Editing an antibody Fv against a HEPN domain protein

The target was a HEPN domain-containing protein from Weeksellaceae, possibly a single domain of it: MAINNYEDKSDKTHASAVLLNKNNHYNSSIHCYYYSCFQLLKHFLIEVCNYTEQELNDKTKDKDSHNTIITLAKKYFIENGINSTTLFSCLMLVKKHRITADYKQKFVQKSEVEDVEKKTLYFINDIKKRL

The starting design was an antibody Fv: VH: QVQLVQSGAEVKKPGSSVKVSCKASGGSLSNNVVSWVRQAPGQGLEWMGGIIVRYGRTNYAQKFQGRVTITADESSAYMELSSLRSEDTAVYYCATGNRSIGPLNLLYWGQGTLVTVSS VL: DIQMTQSPSTLSASVGDRVTITCRASQNVDDQLAWYQQKPGKAPNLLIYKASNLLTGVPSRFSGSGSGTEFTLTISSLQPDDLATYYCQQVGLRSTFGQGTKVEVK

In silico complex, binder last:
């Protein structure tokens, strides 16, 4: 049986983000901060929401797998009566900065990395409390 | 295919504790969520709690919060119920799912362990 | 914790009858509902997972339907081997079983 390693991967990706930040590699740092959140969210879908890897693959086979994964996680919060507005607003802001870091000519600034780091930590800590 | 083998029947006095073990005989539990379910004589199934073995994370039914402790290692899971009362007389099952149908489904069941609480 | 209300508590039916058992959740559980069969002195056996998926090896006369808060287990033509107690379960990190339905031969 396949092992769910997404939390372990998330932890290591977050450690990479911190290292990149310390070395002023801000675009790459933001990239890794975002993906640490995304990997943790896949972990959550499997371990808390009872998805299989195959079910997630089937639901994301068309195109925007990131928005699909985020939407599936939001659905869990809504269905369980848990207010998650602030939580997912944080994730969407981190995602927006990652899009700039990955796909725009503009370099992200130190203040943007600091904001992303704070929001990432908030997101990760909240999701981990629910595991 | 996982086979779950539980420890033997126990007779306990009120106020004491019991610890039931559940061992995977054909492999490891490290990729499993192990759940504990009990059934009093003539009664229905009652979910008690579970553990995500790899991370040691536990969840308990509200009824048992504070009295139940679930632990695990790579090959075995354990359920300890404290402050026993006569109504805790039941068969205690461990159960687990798999990654093909869902980790939280109860696909493989142990044979059950009868715990009798009497003075 | 979520409450699961299962009905009927006991059901008498003849061999060949269509049997229907219902399960209601106190809140939306999406498709995270399982059905089990239990015979006296034995551990439960999983029949259906995620509301409608028949586990491999379970006879095709068993089917499950529903989502959200209302779920149904159907046995299309009752056989003697189907005389058992049936349970629904809301599946999650914290889980709840229904009270059970004992199916008896008339």

The site centred on the target's helical stretch from His43 to Cys49 and the following loop around Asn50. It also took in both ends of the chain and the nearby helical residues Glu55, Lys75 and Glu79. All structures and binding effects here were computed, and none was measured. Numbering is sequential along each chain. Antibody residues are marked heavy or light, and unmarked residues belong to the target. Each mutant was made from, and compared with, the best design so far, called the working design.

Heavy Arg57Thr, in CDR-H2, lowered predicted affinity. The arginine had formed a salt bridge with Glu7 and rested against Leu131. Threonine kept the Leu131 contact and hydrogen-bonded to its backbone, while heavy Arg54 picked up Glu7. That rearrangement apparently did not make up for losing the long, charged side chain.

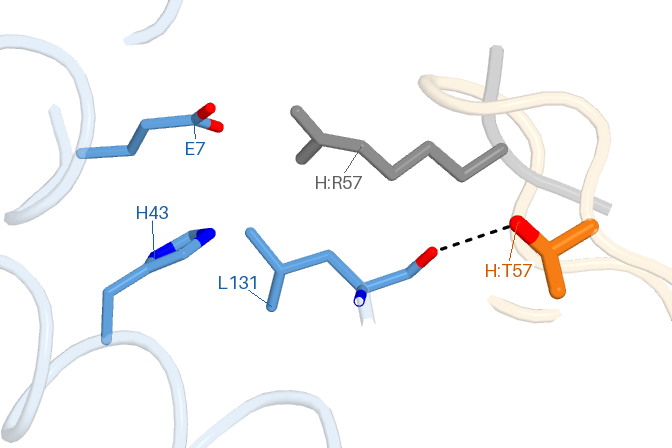
Heavy Arg57Thr near Glu7, His43 and Leu131, with the old side chain gray, the new one orange and target residues blue. Dashes in these pictures mark polar contacts in a single prediction; the text counts only contacts that most of the models share.

With light Gln32Asp, in CDR-L1, the Fv was predicted to bind far more weakly. The glutamine had packed against Asn50 and hydrogen-bonded to it. The mutant had no reliable pose, so any explanation is tentative, but aspartate is shorter, negatively charged and unable to donate a hydrogen bond.

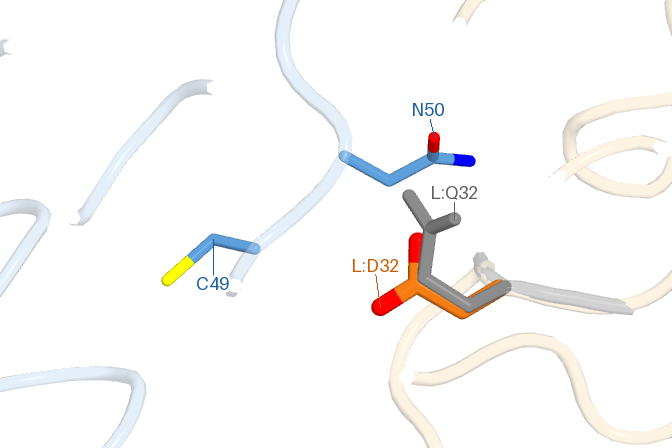
Light Gln32Asp laid onto the earlier design's pose, beside Cys49 and Asn50.

Light Asp30Ser, also in CDR-L1, raised predicted affinity. The aspartate had made a salt bridge with Lys75, but at the price of lying against the like-charged Glu79. Serine hydrogen-bonded to Glu79 instead, suggesting that relief from repulsion was worth more than the bridge. This became the working design.

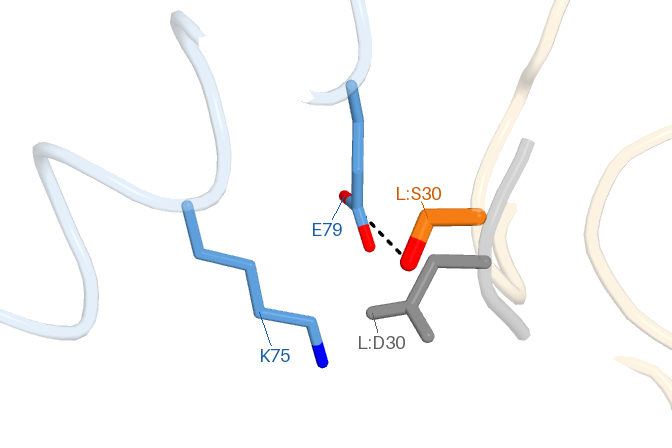
Light Asp30Ser with Lys75 and Glu79.

The heavy Arg99Tyr mutant, in CDR-H3, was predicted to bind more tightly. Arginine had offered a salt bridge to Glu47. Tyrosine held Glu47 through a hydrogen bond and packed against it, Ala2, Ile3, Asn4 and Ile46. The broad ring seemed to suit the surface where the target's N-terminus met the helix, and the edit was carried forward.

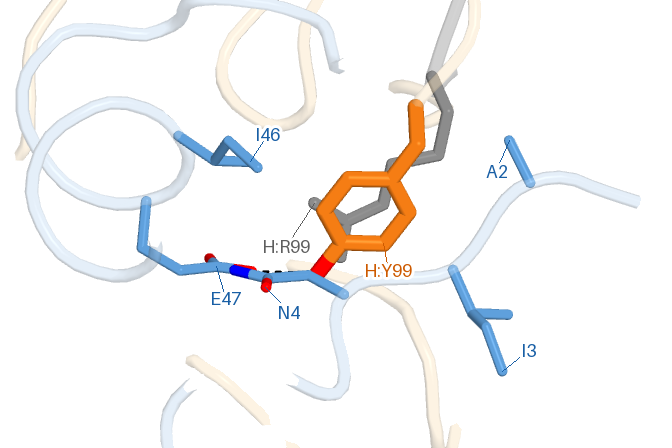
Heavy Arg99Tyr among Ala2, Ile3, Asn4, Ile46 and Glu47.

Predicted affinity was much lower with heavy Tyr99Ile. Isoleucine touched only Met1, giving up the tyrosine's packing and its hydrogen bond to Glu47. Hydrophobic character alone was evidently not enough.

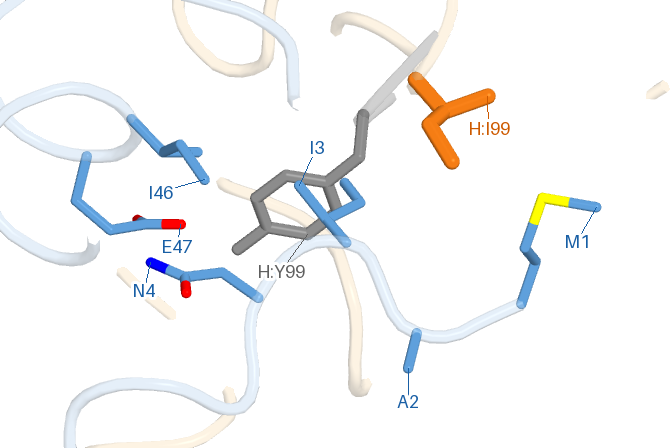
Heavy Tyr99Ile with Met1 through Asn4, Ile46 and Glu47.

Heavy Tyr99Val was likewise predicted to bind far more weakly. Valine also met only Met1, and heavy Asn31 lost its contact with Ile3. Both branched side chains probably lacked the reach, as well as the polar tip, to engage the helix.

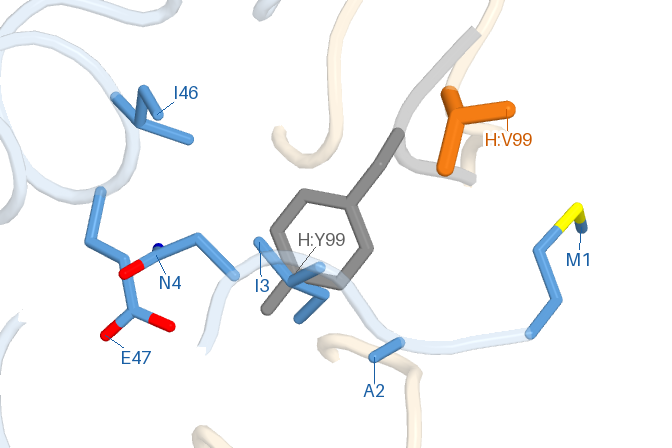
Heavy Tyr99Val with Met1 through Asn4, Ile46 and Glu47.

Light Lys50Ile, in CDR-L2, brought a large drop in predicted affinity. The lysine had lain along Asn50, hydrogen-bonded to its backbone and formed a salt bridge with Glu55. An isoleucine side chain can make neither polar interaction, which may be why the mutant found no dependable pose.

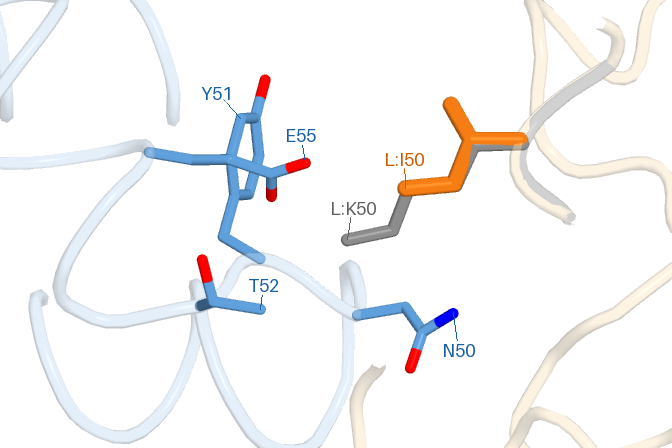
Light Lys50Ile superposed on the earlier design's pose, near Asn50, Tyr51, Thr52 and Glu55.

For heavy Ile52Arg, in CDR-H2, predicted affinity was higher. Isoleucine had only grazed Glu47, whereas arginine packed against the C-terminal Leu131. Its neighbours rearranged too: heavy Arg54 traded hydrogen bonds to Asn4 and Asn5 for a salt bridge with Glu7, and heavy Tyr55 gained hydrogen bonds to Glu7 and His43. The benefit may have come partly from this reseating of the loop. The mutant became the working design.

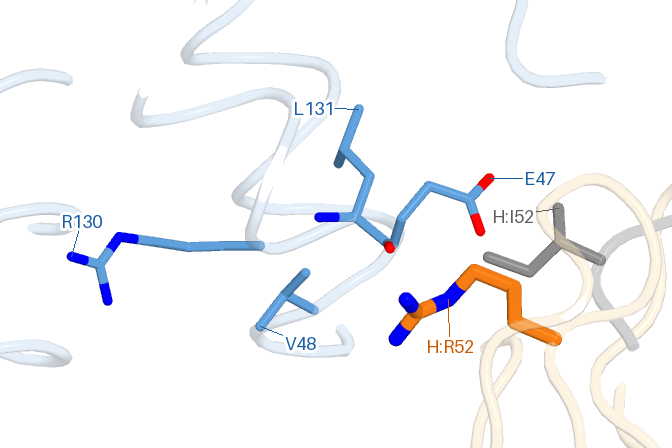
Heavy Ile52Arg with Glu47, Val48, Arg130 and Leu131.

Light Ser30Arg left predicted affinity about the same. Serine by then only brushed Lys75 and Glu79, while arginine packed against Glu79 and formed a salt bridge with it. Since the new bridge brought no clear gain, what mattered here was probably the absence of a negative charge. Serine stayed.

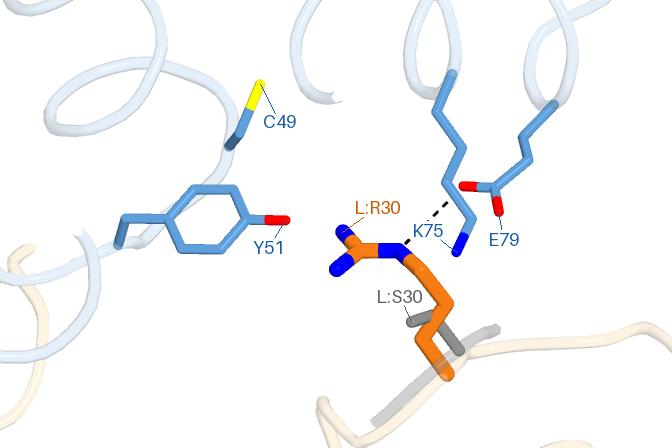
Light Ser30Arg near Cys49, Tyr51, Lys75 and Glu79.

The heavy Gly102His mutant, in CDR-H3, was predicted to bind much more weakly. Glycine had made only glancing contact with Asn50 and Thr52, and with histidine no trustworthy pose emerged. The ring may have crowded the target, or the antibody loop may have needed glycine's backbone freedom.

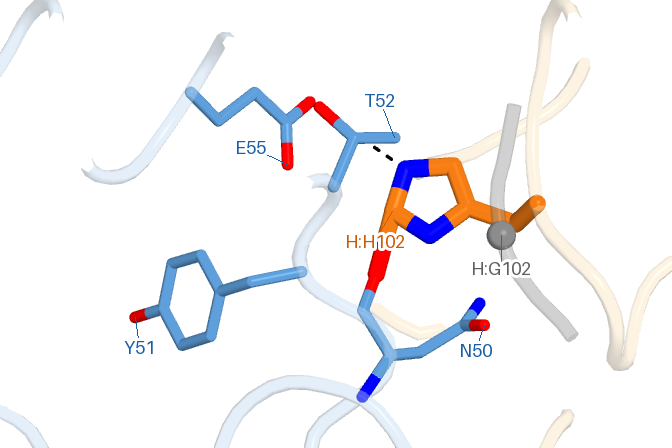
Heavy Gly102His beside Asn50, Tyr51, Thr52 and Glu55.

Predicted affinity fell with heavy Tyr55Val, in CDR-H2. The tyrosine had hydrogen-bonded to Glu7 and His43 and packed against Glu7 and Leu131. Valine, short and without a hydroxyl, kept no consistent contact with the target, which plausibly accounted for the loss.

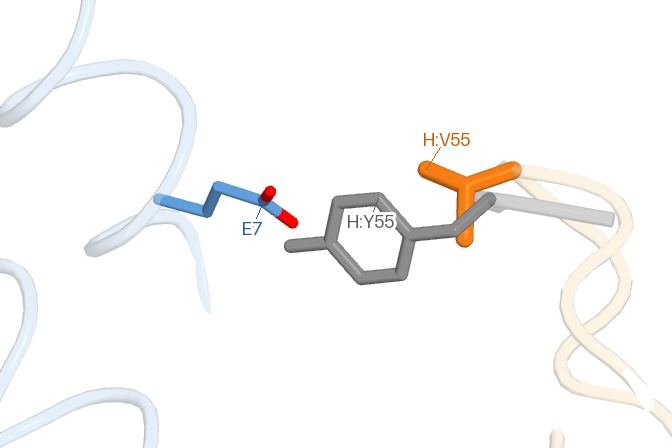
Heavy Tyr55Val near Glu7, with the old binder laid onto the new pose.

Heavy Pro103Glu, in CDR-H3, made predicted affinity much lower. Proline had packed against Asn50, which glutamate scarcely reached. The pose shifted, and although heavy Arg57 gained a salt bridge to Glu7, heavy Arg54 lost its own and heavy Tyr55 lost its hydrogen bonds. A larger, acidic side chain was probably unwelcome so near Glu47.

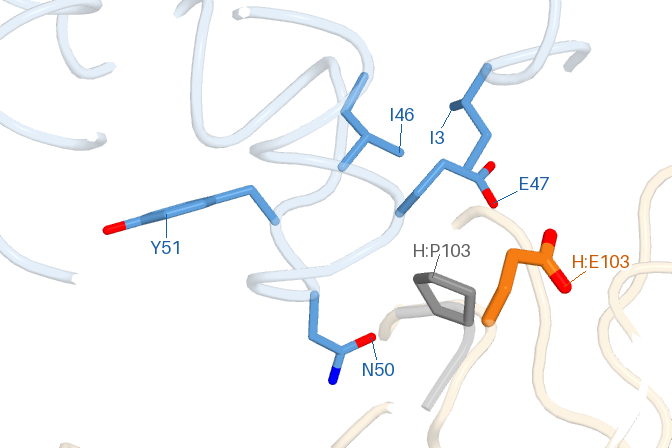
Heavy Pro103Glu with Ile3, Ile46, Glu47, Asn50 and Tyr51.

With heavy Pro103Gly, predicted affinity was essentially unchanged. A hydrogen bond from the glycine backbone to Asn50 replaced the proline's packing. The ring itself thus seemed dispensable, provided the residue stayed compact and uncharged. The working design kept proline.

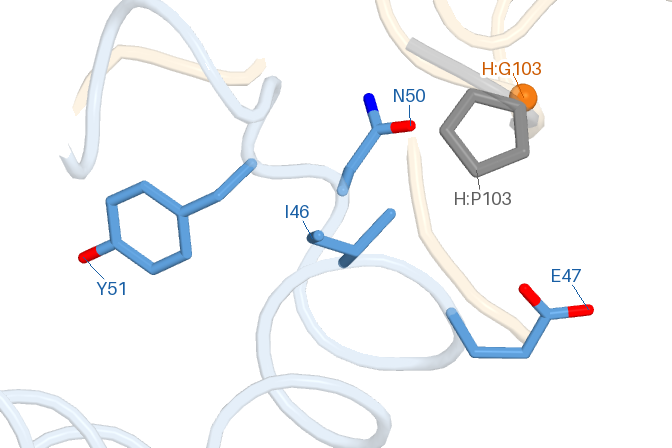
Heavy Pro103Gly with Ile46, Glu47, Asn50 and Tyr51.

Heavy Tyr99Gln was predicted to bind far more weakly. Glutamine preserved the hydrogen bond to Glu47 but packed only against Ala2. Taken with the isoleucine and valine mutants, this suggested that neither a polar tip nor a nonpolar body sufficed alone, and that tyrosine worked by combining them with a broad ring.

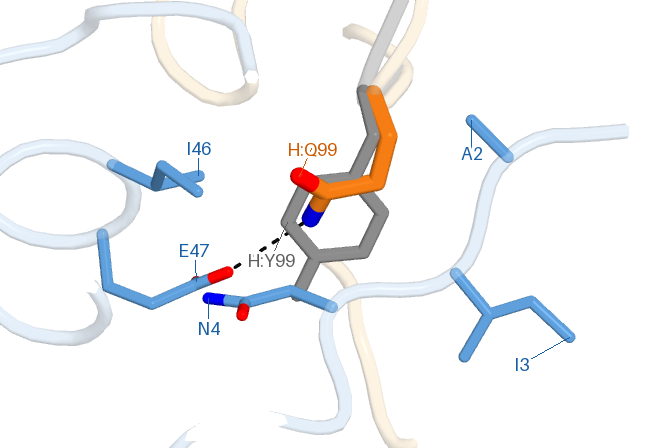
Heavy Tyr99Gln among Ala2, Ile3, Asn4, Ile46 and Glu47.

Heavy Arg52Asn made little difference to predicted affinity. Asparagine gave up the packing against Leu131 and hydrogen-bonded to Glu47. Neither arginine's charge nor its length therefore appeared essential, and the position may simply have preferred a polar residue to the original isoleucine. Arginine was retained.

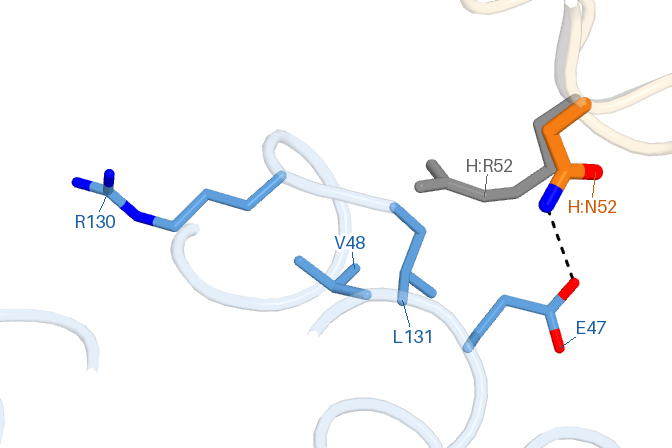
Heavy Arg52Asn with Glu47, Val48, Arg130 and Leu131.

Heavy Gly102Asn gave a much lower predicted affinity. Where glycine had hardly touched the target, asparagine packed against Asn50 and hydrogen-bonded to its backbone. Across the interface, however, heavy Arg54 swung from Glu7 back to Asn4 and Asn5, and heavy Tyr55 lost its bonds to Glu7 and His43. The local gains did not explain the result; as with histidine, adding a side chain probably disturbed how the loop sat.

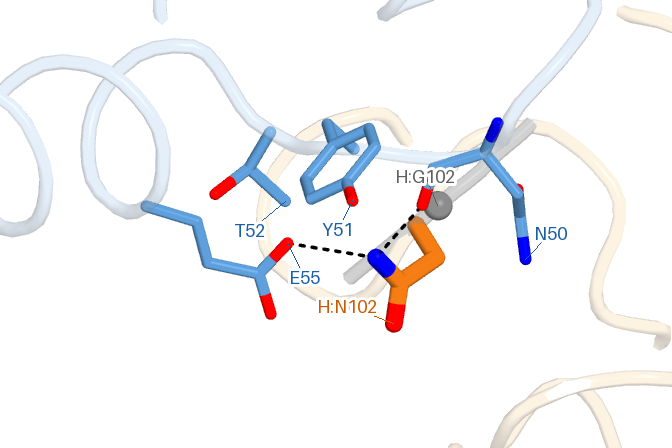
Heavy Gly102Asn beside Asn50, Tyr51, Thr52 and Glu55.

The best design overall carried light Asp30Ser + heavy Arg99Tyr + heavy Ile52Arg. It was predicted to bind far more tightly than the starting Fv, with a confidently modelled interface.

Its sequence was: VH: QVQLVQSGAEVKKPGSSVKVSCKASGGSLSNNVVSWVRQAPGQGLEWMGGIRVRYGRTNYAQKFQGRVTITADESSAYMELSSLRSEDTAVYYCATGNYSIGPLNLLYWGQGTLVTVSS VL: DIQMTQSPSTLSASVGDRVTITCRASQNVSDQLAWYQQKPGKAPNLLIYKASNLLTGVPSRFSGSGSGTEFTLTISSLQPDDLATYYCQQVGLRSTFGQGTKVEVK

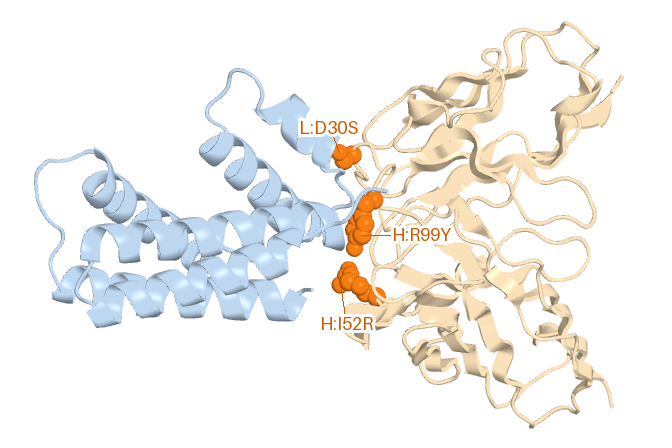
The final complex, with the target pale blue, the binder pale orange and the side chains that differ from the start as orange spheres.

The predictions favored a binder that surrounded the target's Asn50 with hydrogen bonds. These came from light Gln32, from light Lys50, which also paired with Glu55, and from heavy Asn105 and the backbone of heavy Leu104, both untested. Beside them, CDR-H3 needed to stay compact, with glycine at heavy 102 and proline or glycine at heavy 103. Heavy 99 was best as tyrosine, spanning the target's N-terminus, Ile46 and Glu47. In CDR-H2, the preference was for tyrosine at heavy 55 to reach Glu7 and His43, arginine at heavy 57 near the target's C-terminus, and a polar residue, arginine or asparagine, at heavy 52.

The predictions argued against acidic residues at light 30, light 32 and heavy 103, against short branched hydrophobes in place of the tyrosines or the lysine, and against added bulk at heavy 102. A new salt bridge or hydrogen bond was no guarantee of higher predicted affinity, particularly when contacts elsewhere were lost.